An arginine on one of the target's helices sat in the middle of this binding site, with acidic residues to one side and a hydrophobic patch to the other. The target was an Smr domain-containing protein from Lentisphaerota, possibly just one domain of it, and the binder was a 63-residue minibinder. Every verdict on binding here came from scoring the interface of a predicted structure, so neither structures nor outcomes were measured.

Target sequence: MSSKKNKKVMYHYDMELDLHGCNAEDAIVLLDRTILANENSSIMVIHGKGSGILRRAVRDFLKGNRFVRDVHYGEDINIIGADGITVVYTL

Starting binder: PIDYDRELNIFVRAARAIRGEILEEAAKYGEEVYEEVQEALDRLLRIMYREAERILKELEKAQ

Structure prediction before any mutation:
């Protein structure tokens, strides 16, 4: 039947935020609220790959967010679908 | 019943609009002013969000 490929890294996070399919404006409102609501937490943000518009909007917003401690791009952590995710660590 | 998520989303949308207008004005005075205003504004908006959240939880308990 199916076989599971080995992952190099299992990534742990406290919650998910699925922004897949949202327009950039709505997605940023939800992301901002989630960061404000969840201090000292890790959030897996699912934005998808698509044209890259949503991904860029999310990642640009995170760079300027004072309550973001750190950001790990999914493609840097070698998991399936990585280009479509960003992991956010909040203050 | 209070729609907790709806009320907080409305708050965040309004806060982001206000933030944008204030930072646009601050940008006219240079990068240092912009960053100082941004820092103070972001701290204020976080406090206001937490207070809004607290108030909504208090109202929910009163039901």
């Amino acid at each position: 039947m199916s076989s599971k490929k080995n992952k190099k890294v299992m990534y742990h996070y406290d919650m998910e935020l699925d922004l897949h399919g949202c327009n950039a404006e709505d997605a940023i409102v939800l992301l901002d609220r989630t960061i404000l609501a969840n201090e000292n937490s890790s959030i897996m943000v699912i934005h998808g790959k698509g044209s890259g518009i949503l991904r860029r909007a999310v990642r640009d917003f995170l760079k300027g967010n004072r309550f973001v401690r750190d950001v790990h791009y999914g493609e840097d952590i070698n998991i399936i679908g990585a280009d479509g995710i960003t992991v956010v660590y909040t203050l | 019943p209070i729609d907790y998520d709806r009320e907080l989303n409305i708050f965040v949308r309004a806060a982001r609009a206000i933030r944008g207008e204030i930072l646009e004005e601050a940008a006219k005075y240079g990068e240092e002013v912009y960053e100082e205003v941004q820092e103070a504004l972001d701290r204020l908006l976080r406090i206001m969000y937490r207070e809004a959240e607290r108030i909504l939880k208090e109202l929910e308990k009163a039901q």

The binder's first helix lay along the target from Glu25 to Arg33, while its second reached Leu36, Ala37 and the loop residues Glu39, Arg66 and Phe67. Each step made one mutation in the parent, the best binder design up to that point.

Step 1 changed tyrosine 49 to leucine. From the second helix, the tyrosine had hydrogen-bonded to the target's Arg33 and rested against Arg33, Leu36 and Ala37. The variant scored far below the parent. It could not be placed reliably on the target, perhaps because leucine lacks the ring's reach and flat face.

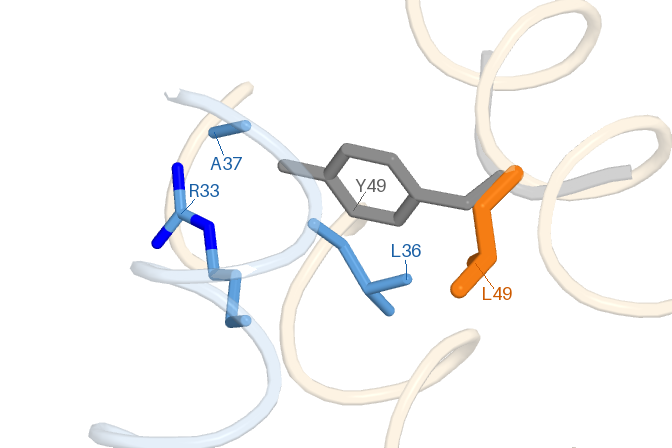
Tyrosine 49 (gray) to leucine (orange), overlaid on the parent's pose, with target residues Arg33, Leu36 and Ala37 in blue. Here and below, any dashes link polar atoms that lie close in one sampled model; only those that persist from model to model count as bonds in the text.

Step 2 took the same tyrosine 49 to alanine, which was predicted to be severely damaging. No dependable binding arrangement emerged, and a lone methyl group probably left that patch uncovered.

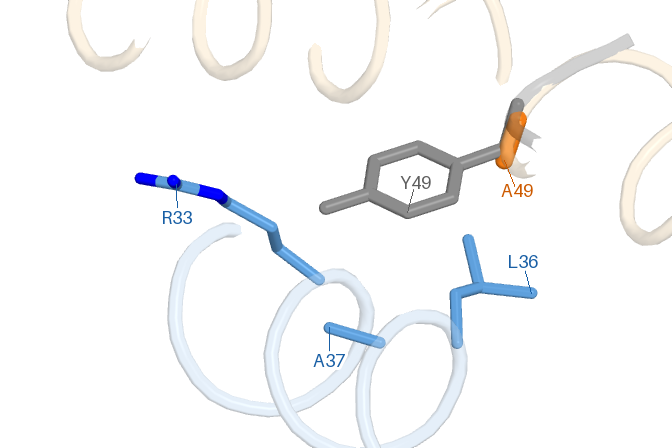
Tyrosine 49 to alanine on the parent's pose, beside the target's Arg33, Leu36 and Ala37.

Step 3 mutated asparagine 9 to glutamate, replacing a first-helix hydrogen bond to the target's Arg33. The design fell far below the parent, and its position became uncertain. An acid might seem a natural partner for arginine, but the extra length or charge apparently did not fit here.

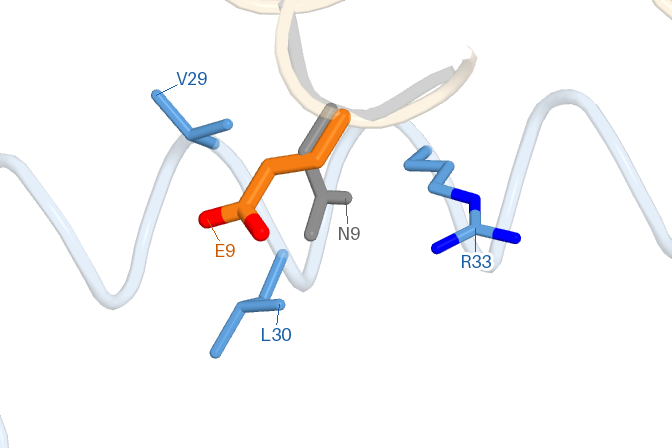
Asparagine 9 to glutamate on the parent's pose, with the target's Val29, Leu30 and Arg33.

Step 4 switched lysine 61 to glutamate near the end of the second helix, where the lysine had no consistent contact with the target. This was predicted to be highly damaging. The binder no longer docked convincingly, a result the contacts did not explain.

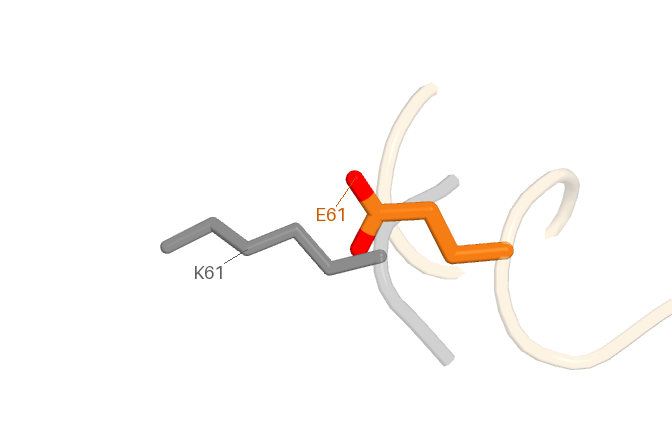
Lysine 61 to glutamate, with no target residue near enough to draw.

In step 5, tyrosine 49 to asparagine put a small amide in place of the ring lying over the target's Arg33, Leu36 and Ala37. It scored far below the parent, with no settled placement. Asparagine can form hydrogen bonds, but it likely offered too little surface.

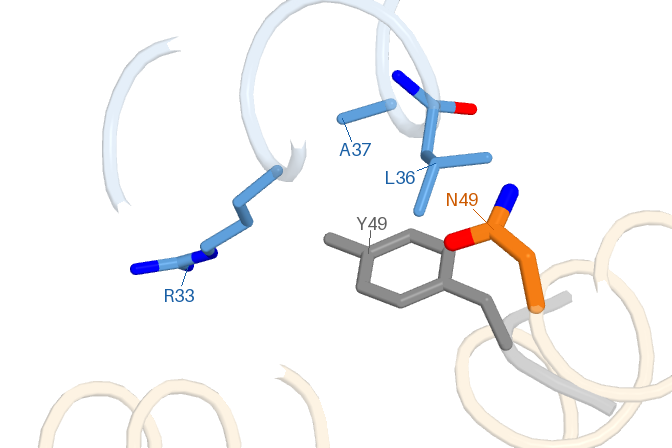
Tyrosine 49 to asparagine on the parent's pose, facing the target's Arg33, Leu36 and Ala37.

Step 6 changed tyrosine 4 to arginine early in the first helix, where the tyrosine only grazed the target's Arg33. The mutation was predicted to be advantageous, and this design became the parent. The contacts offered no clear reason: the new arginine brought a like charge near Arg33, the binder's Asp5 lost its packing and backbone hydrogen bond with that residue, and the binder's Arg16 lost its salt bridge to the target's Asp32.

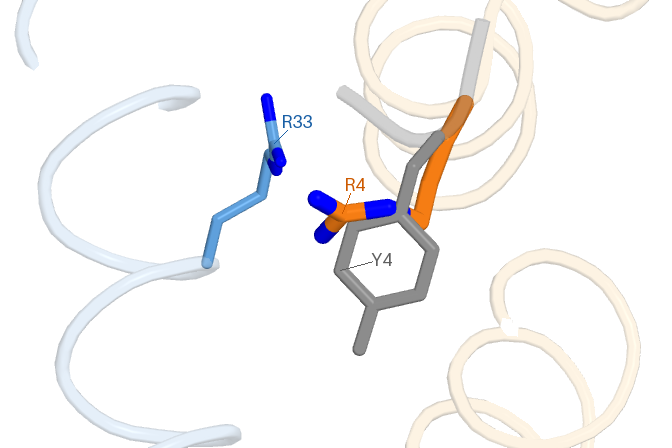
Tyrosine 4 to arginine, next to the target's Arg33.

Step 7 turned leucine 8 to glutamine, altering a first-helix residue that leaned on the target's Arg33. The result scored far below the new parent and had no trustworthy pose. The hydrocarbon stem of Arg33 may need a nonpolar neighbor here.

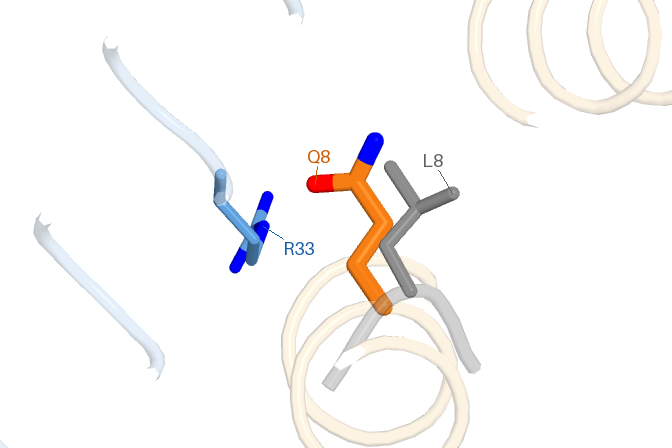
Leucine 8 to glutamine on the parent's pose, with the target's Arg33.

Step 8, aspartate 5 to glutamate, lengthened an acid that formed a salt bridge with the target's Arg33. It was predicted to be severely damaging, leaving the binder's placement in doubt. Since the charge was unchanged, the shorter side chain's geometry probably mattered.

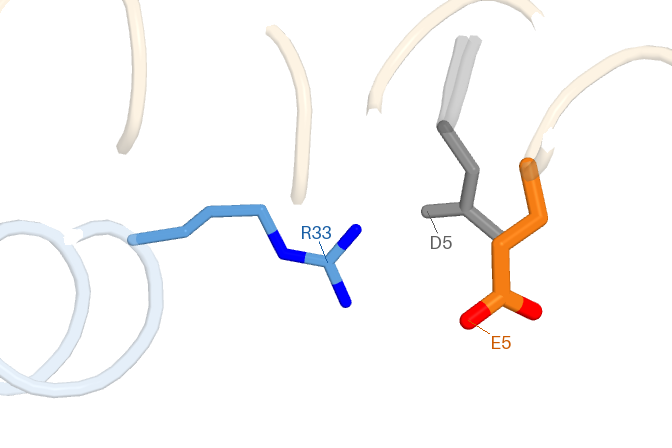
Aspartate 5 to glutamate, beside the target's Arg33.

Step 9 mutated arginine 46 to methionine. This second-helix arginine lay against the target's Leu36 and Phe67, formed a salt bridge with its Glu39 and hydrogen-bonded to the backbone of its Leu91. The variant scored far below the parent. Methionine kept the hydrophobic contacts but neither polar one, suggesting that the charged tip contributed.

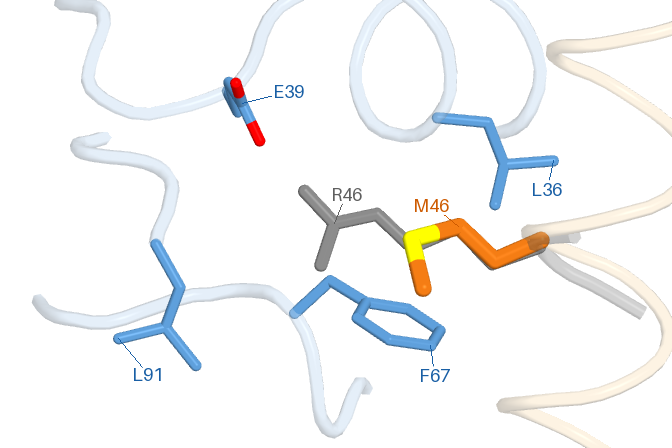
Arginine 46 to methionine, among the target's Leu36, Glu39, Phe67 and Leu91.

Step 10 took aspartate 42 to glutamate, one turn away, where the aspartate touched the target's Arg66 and Phe67. The change was predicted to be strongly damaging. Glutamate retained Phe67 but left Arg66 and approached the target's Asp32. Repulsion there may have outweighed the salt bridges that the binder's Arg16 and Arg19 gained with Asp32.

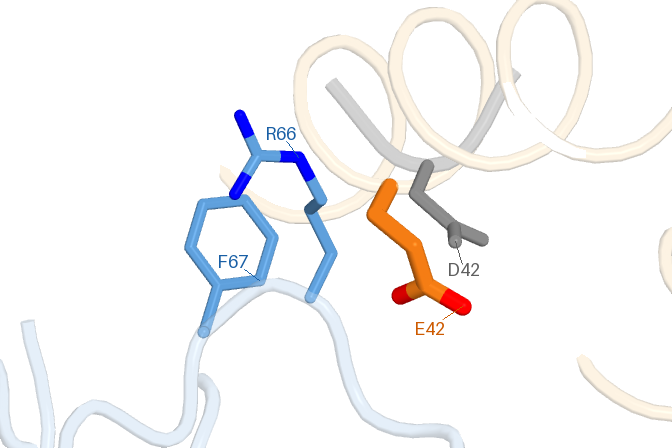
Aspartate 42 to glutamate, with the target's Arg66 and Phe67.

Step 11 changed valine 12 to tyrosine at a first-helix position nestled against the target's Val29, Asp32 and Arg33. The design scored far below the parent and found no reliable fit. The ring was probably too bulky for the space.

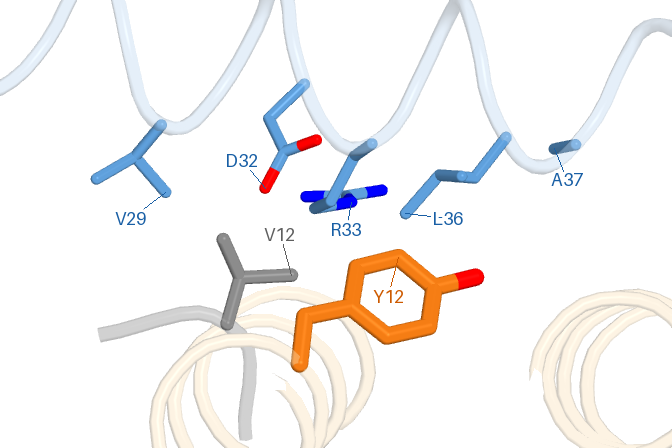
Valine 12 to tyrosine, near the target's Val29, Asp32, Arg33, Leu36 and Ala37.

Step 12, tyrosine 49 to phenylalanine, removed the hydroxyl from the residue that hydrogen-bonded to the target's Arg33. This was predicted to be tolerated, scoring about level with the parent, which was retained. The ring still covered Arg33, Leu36 and Ala37, and the binder's Asp5 and Arg16 recovered the contacts lost in step 6. The aromatic surface thus seemed more important than the hydrogen bond.

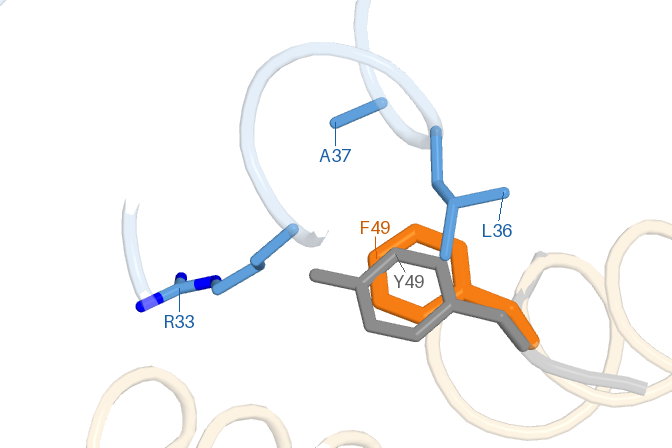
Tyrosine 49 to phenylalanine, against the target's Arg33, Leu36 and Ala37.

Step 13 switched arginine 46 to glutamine, replacing the side chain that spanned the target's Leu36, Phe67, Glu39 and Leu91. It came in far below the parent, without a well-defined complex. Shorter, neutral and polar, glutamine likely matched neither arginine's packing nor its charge pairing.

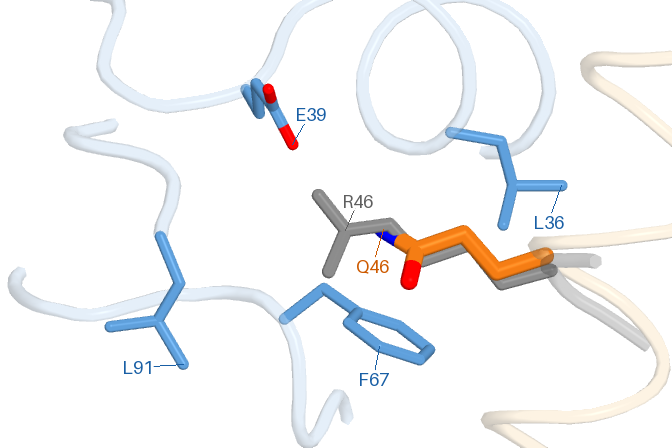
Arginine 46 to glutamine, with the target's Leu36, Glu39, Phe67 and Leu91.

In step 14, tyrosine 49 to glutamine exchanged the ring on the target's Arg33, Leu36 and Ala37 for a flexible amide. The mutation was predicted to be very damaging. The docking became uncertain, again pointing to a need for an aromatic ring.

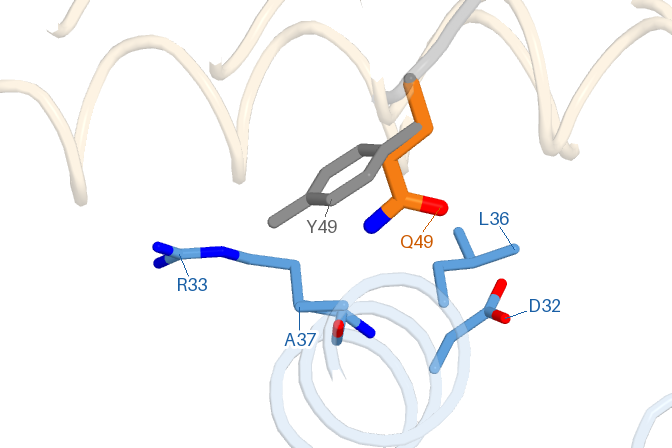
Tyrosine 49 to glutamine on the parent's pose, with the target's Asp32, Arg33, Leu36 and Ala37.

Step 15 mutated arginine 46 to leucine, at the position linking the target's Leu36 and Phe67 with its Glu39 and Leu91. The variant scored below the parent. Leucine kept only the hydrophobic contacts, while the binder's Arg16 regained its salt bridge to the target's Asp32. The missing polar contacts plausibly explained the drop, though not why it was smaller than with methionine.

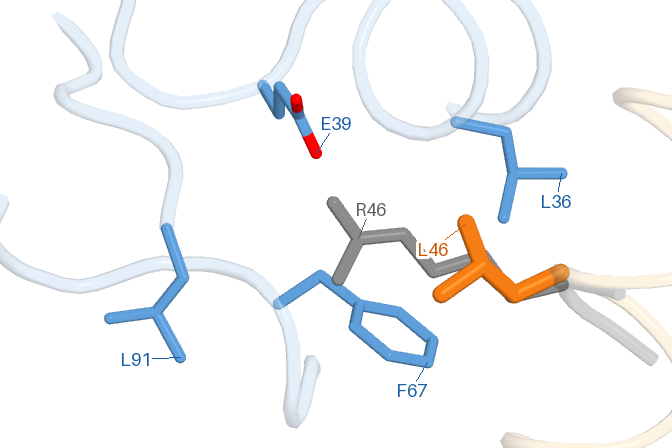
Arginine 46 to leucine, beside the target's Leu36, Glu39, Phe67 and Leu91.

Step 16 changed arginine 13 to tyrosine in the first helix, where the arginine made a salt bridge with the target's Asp26 and touched its Val29. This was predicted to be damaging. Tyrosine lay against Glu25 and Val29 and hydrogen-bonded to Asp26, while the binder's Gln38 lost contact with the target's Arg66. A neutral ring probably suited this acidic patch less than a positive charge did.

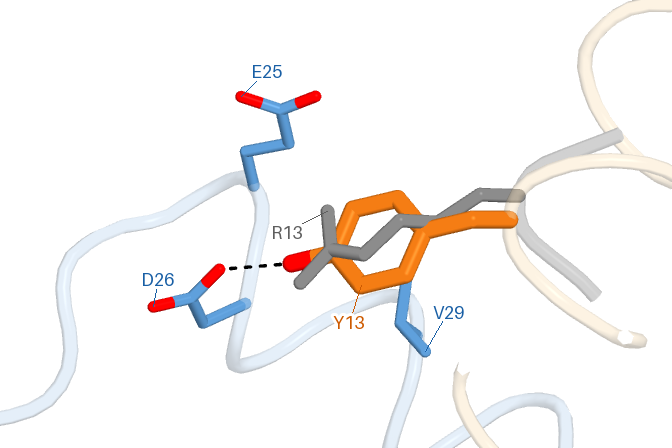
Arginine 13 to tyrosine, facing the target's Glu25, Asp26 and Val29.

Step 17 took glutamate 53 to leucine, at a second-helix position that just brushed the target's Ala37. The design scored above the parent and replaced it. Leucine made equally little contact, and the binder's Gln38 came away from the target's Arg66, so the contacts did not account for the gain. Removing a charge beside a nonpolar patch may have helped.

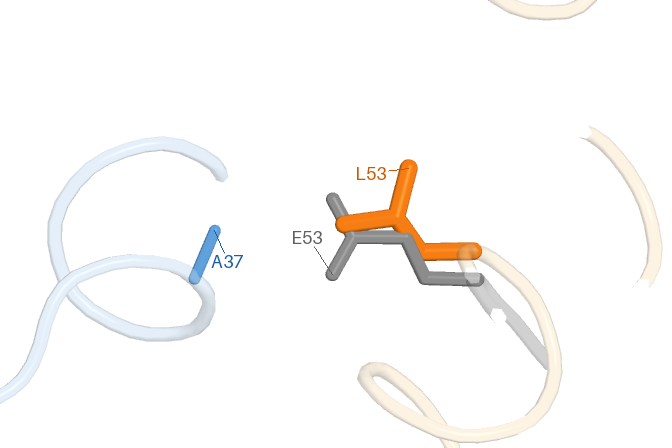
Glutamate 53 to leucine, near the target's Ala37.

Step 18 turned methionine 48 to serine in the second helix, where the methionine had no lasting contact with the target. It scored below the parent. The binder's Arg16, Asp42 and Leu45 gained contacts with the target's Asp32, Arg66 and Leu36, respectively, so the cost may have been internal, since serine is small and forms helices poorly.

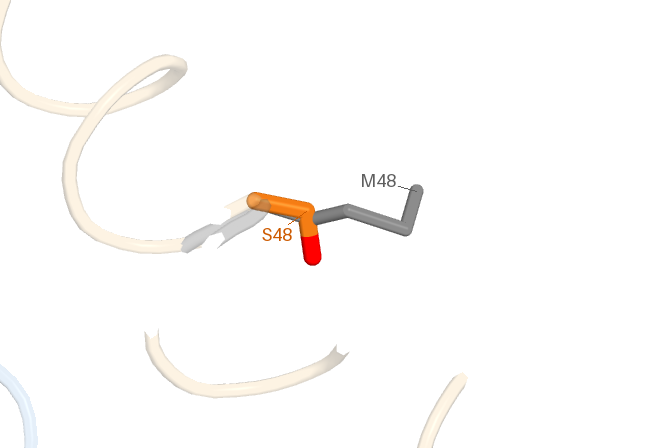
Methionine 48 to serine, with no target residue close enough to show.

Step 19 mutated arginine 43 to leucine, where the second helix skimmed the target's Phe67. The change was predicted to be advantageous and was kept. Leucine settled against Phe67, probably giving that ring a better hydrophobic partner.

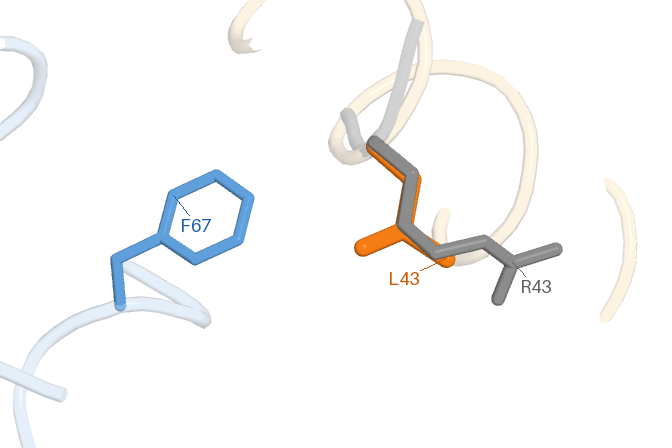
Arginine 43 to leucine, next to the target's Phe67.

The best design overall combined tyrosine 4 to arginine, glutamate 53 to leucine and arginine 43 to leucine. It scored far above the starting binder, with a confidently predicted interface.

Final binder: PIDRDRELNIFVRAARAIRGEILEEAAKYGEEVYEEVQEALDLLLRIMYREALRILKELEKAQ

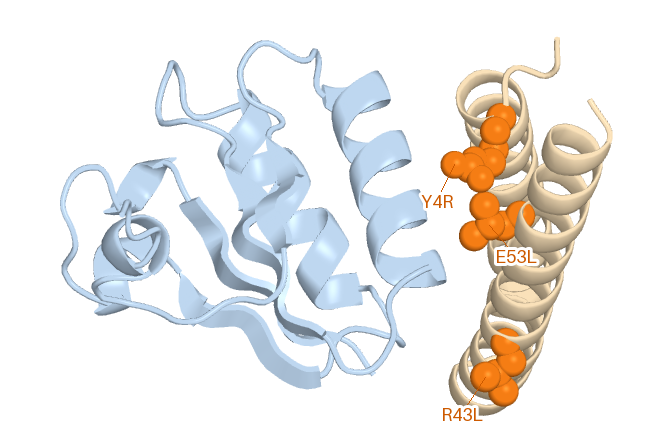
The final complex, with the target pale blue, the binder pale orange and the mutated side chains as orange spheres.

The predictions favored a binder that enclosed the target's Arg33 with a short acid at position 5, leucine at 8, asparagine at 9, a compact hydrophobic residue at 12 and an aromatic ring at 49. They preferred arginine at 13, facing the target's Glu25 and Asp26. Around the target's Leu36, Arg66 and Phe67, they favored aspartate at 42, leucine at 43 and arginine at 46. That arginine beat every replacement tried, although it kept only its packing in the final model, where the binder's Arg50 paired with the target's Glu39. At the rim, arginine at 4 and leucine at 53 were preferred for less clear reasons.

The predictions argued against losing the ring at 49, lengthening the acids at 5 or 42, and placing a polar group at 8, an acid at 9 or a bulky ring at 12. Serine at 48 and glutamate at 61 were also disfavored, even though both lay outside the modelled interface.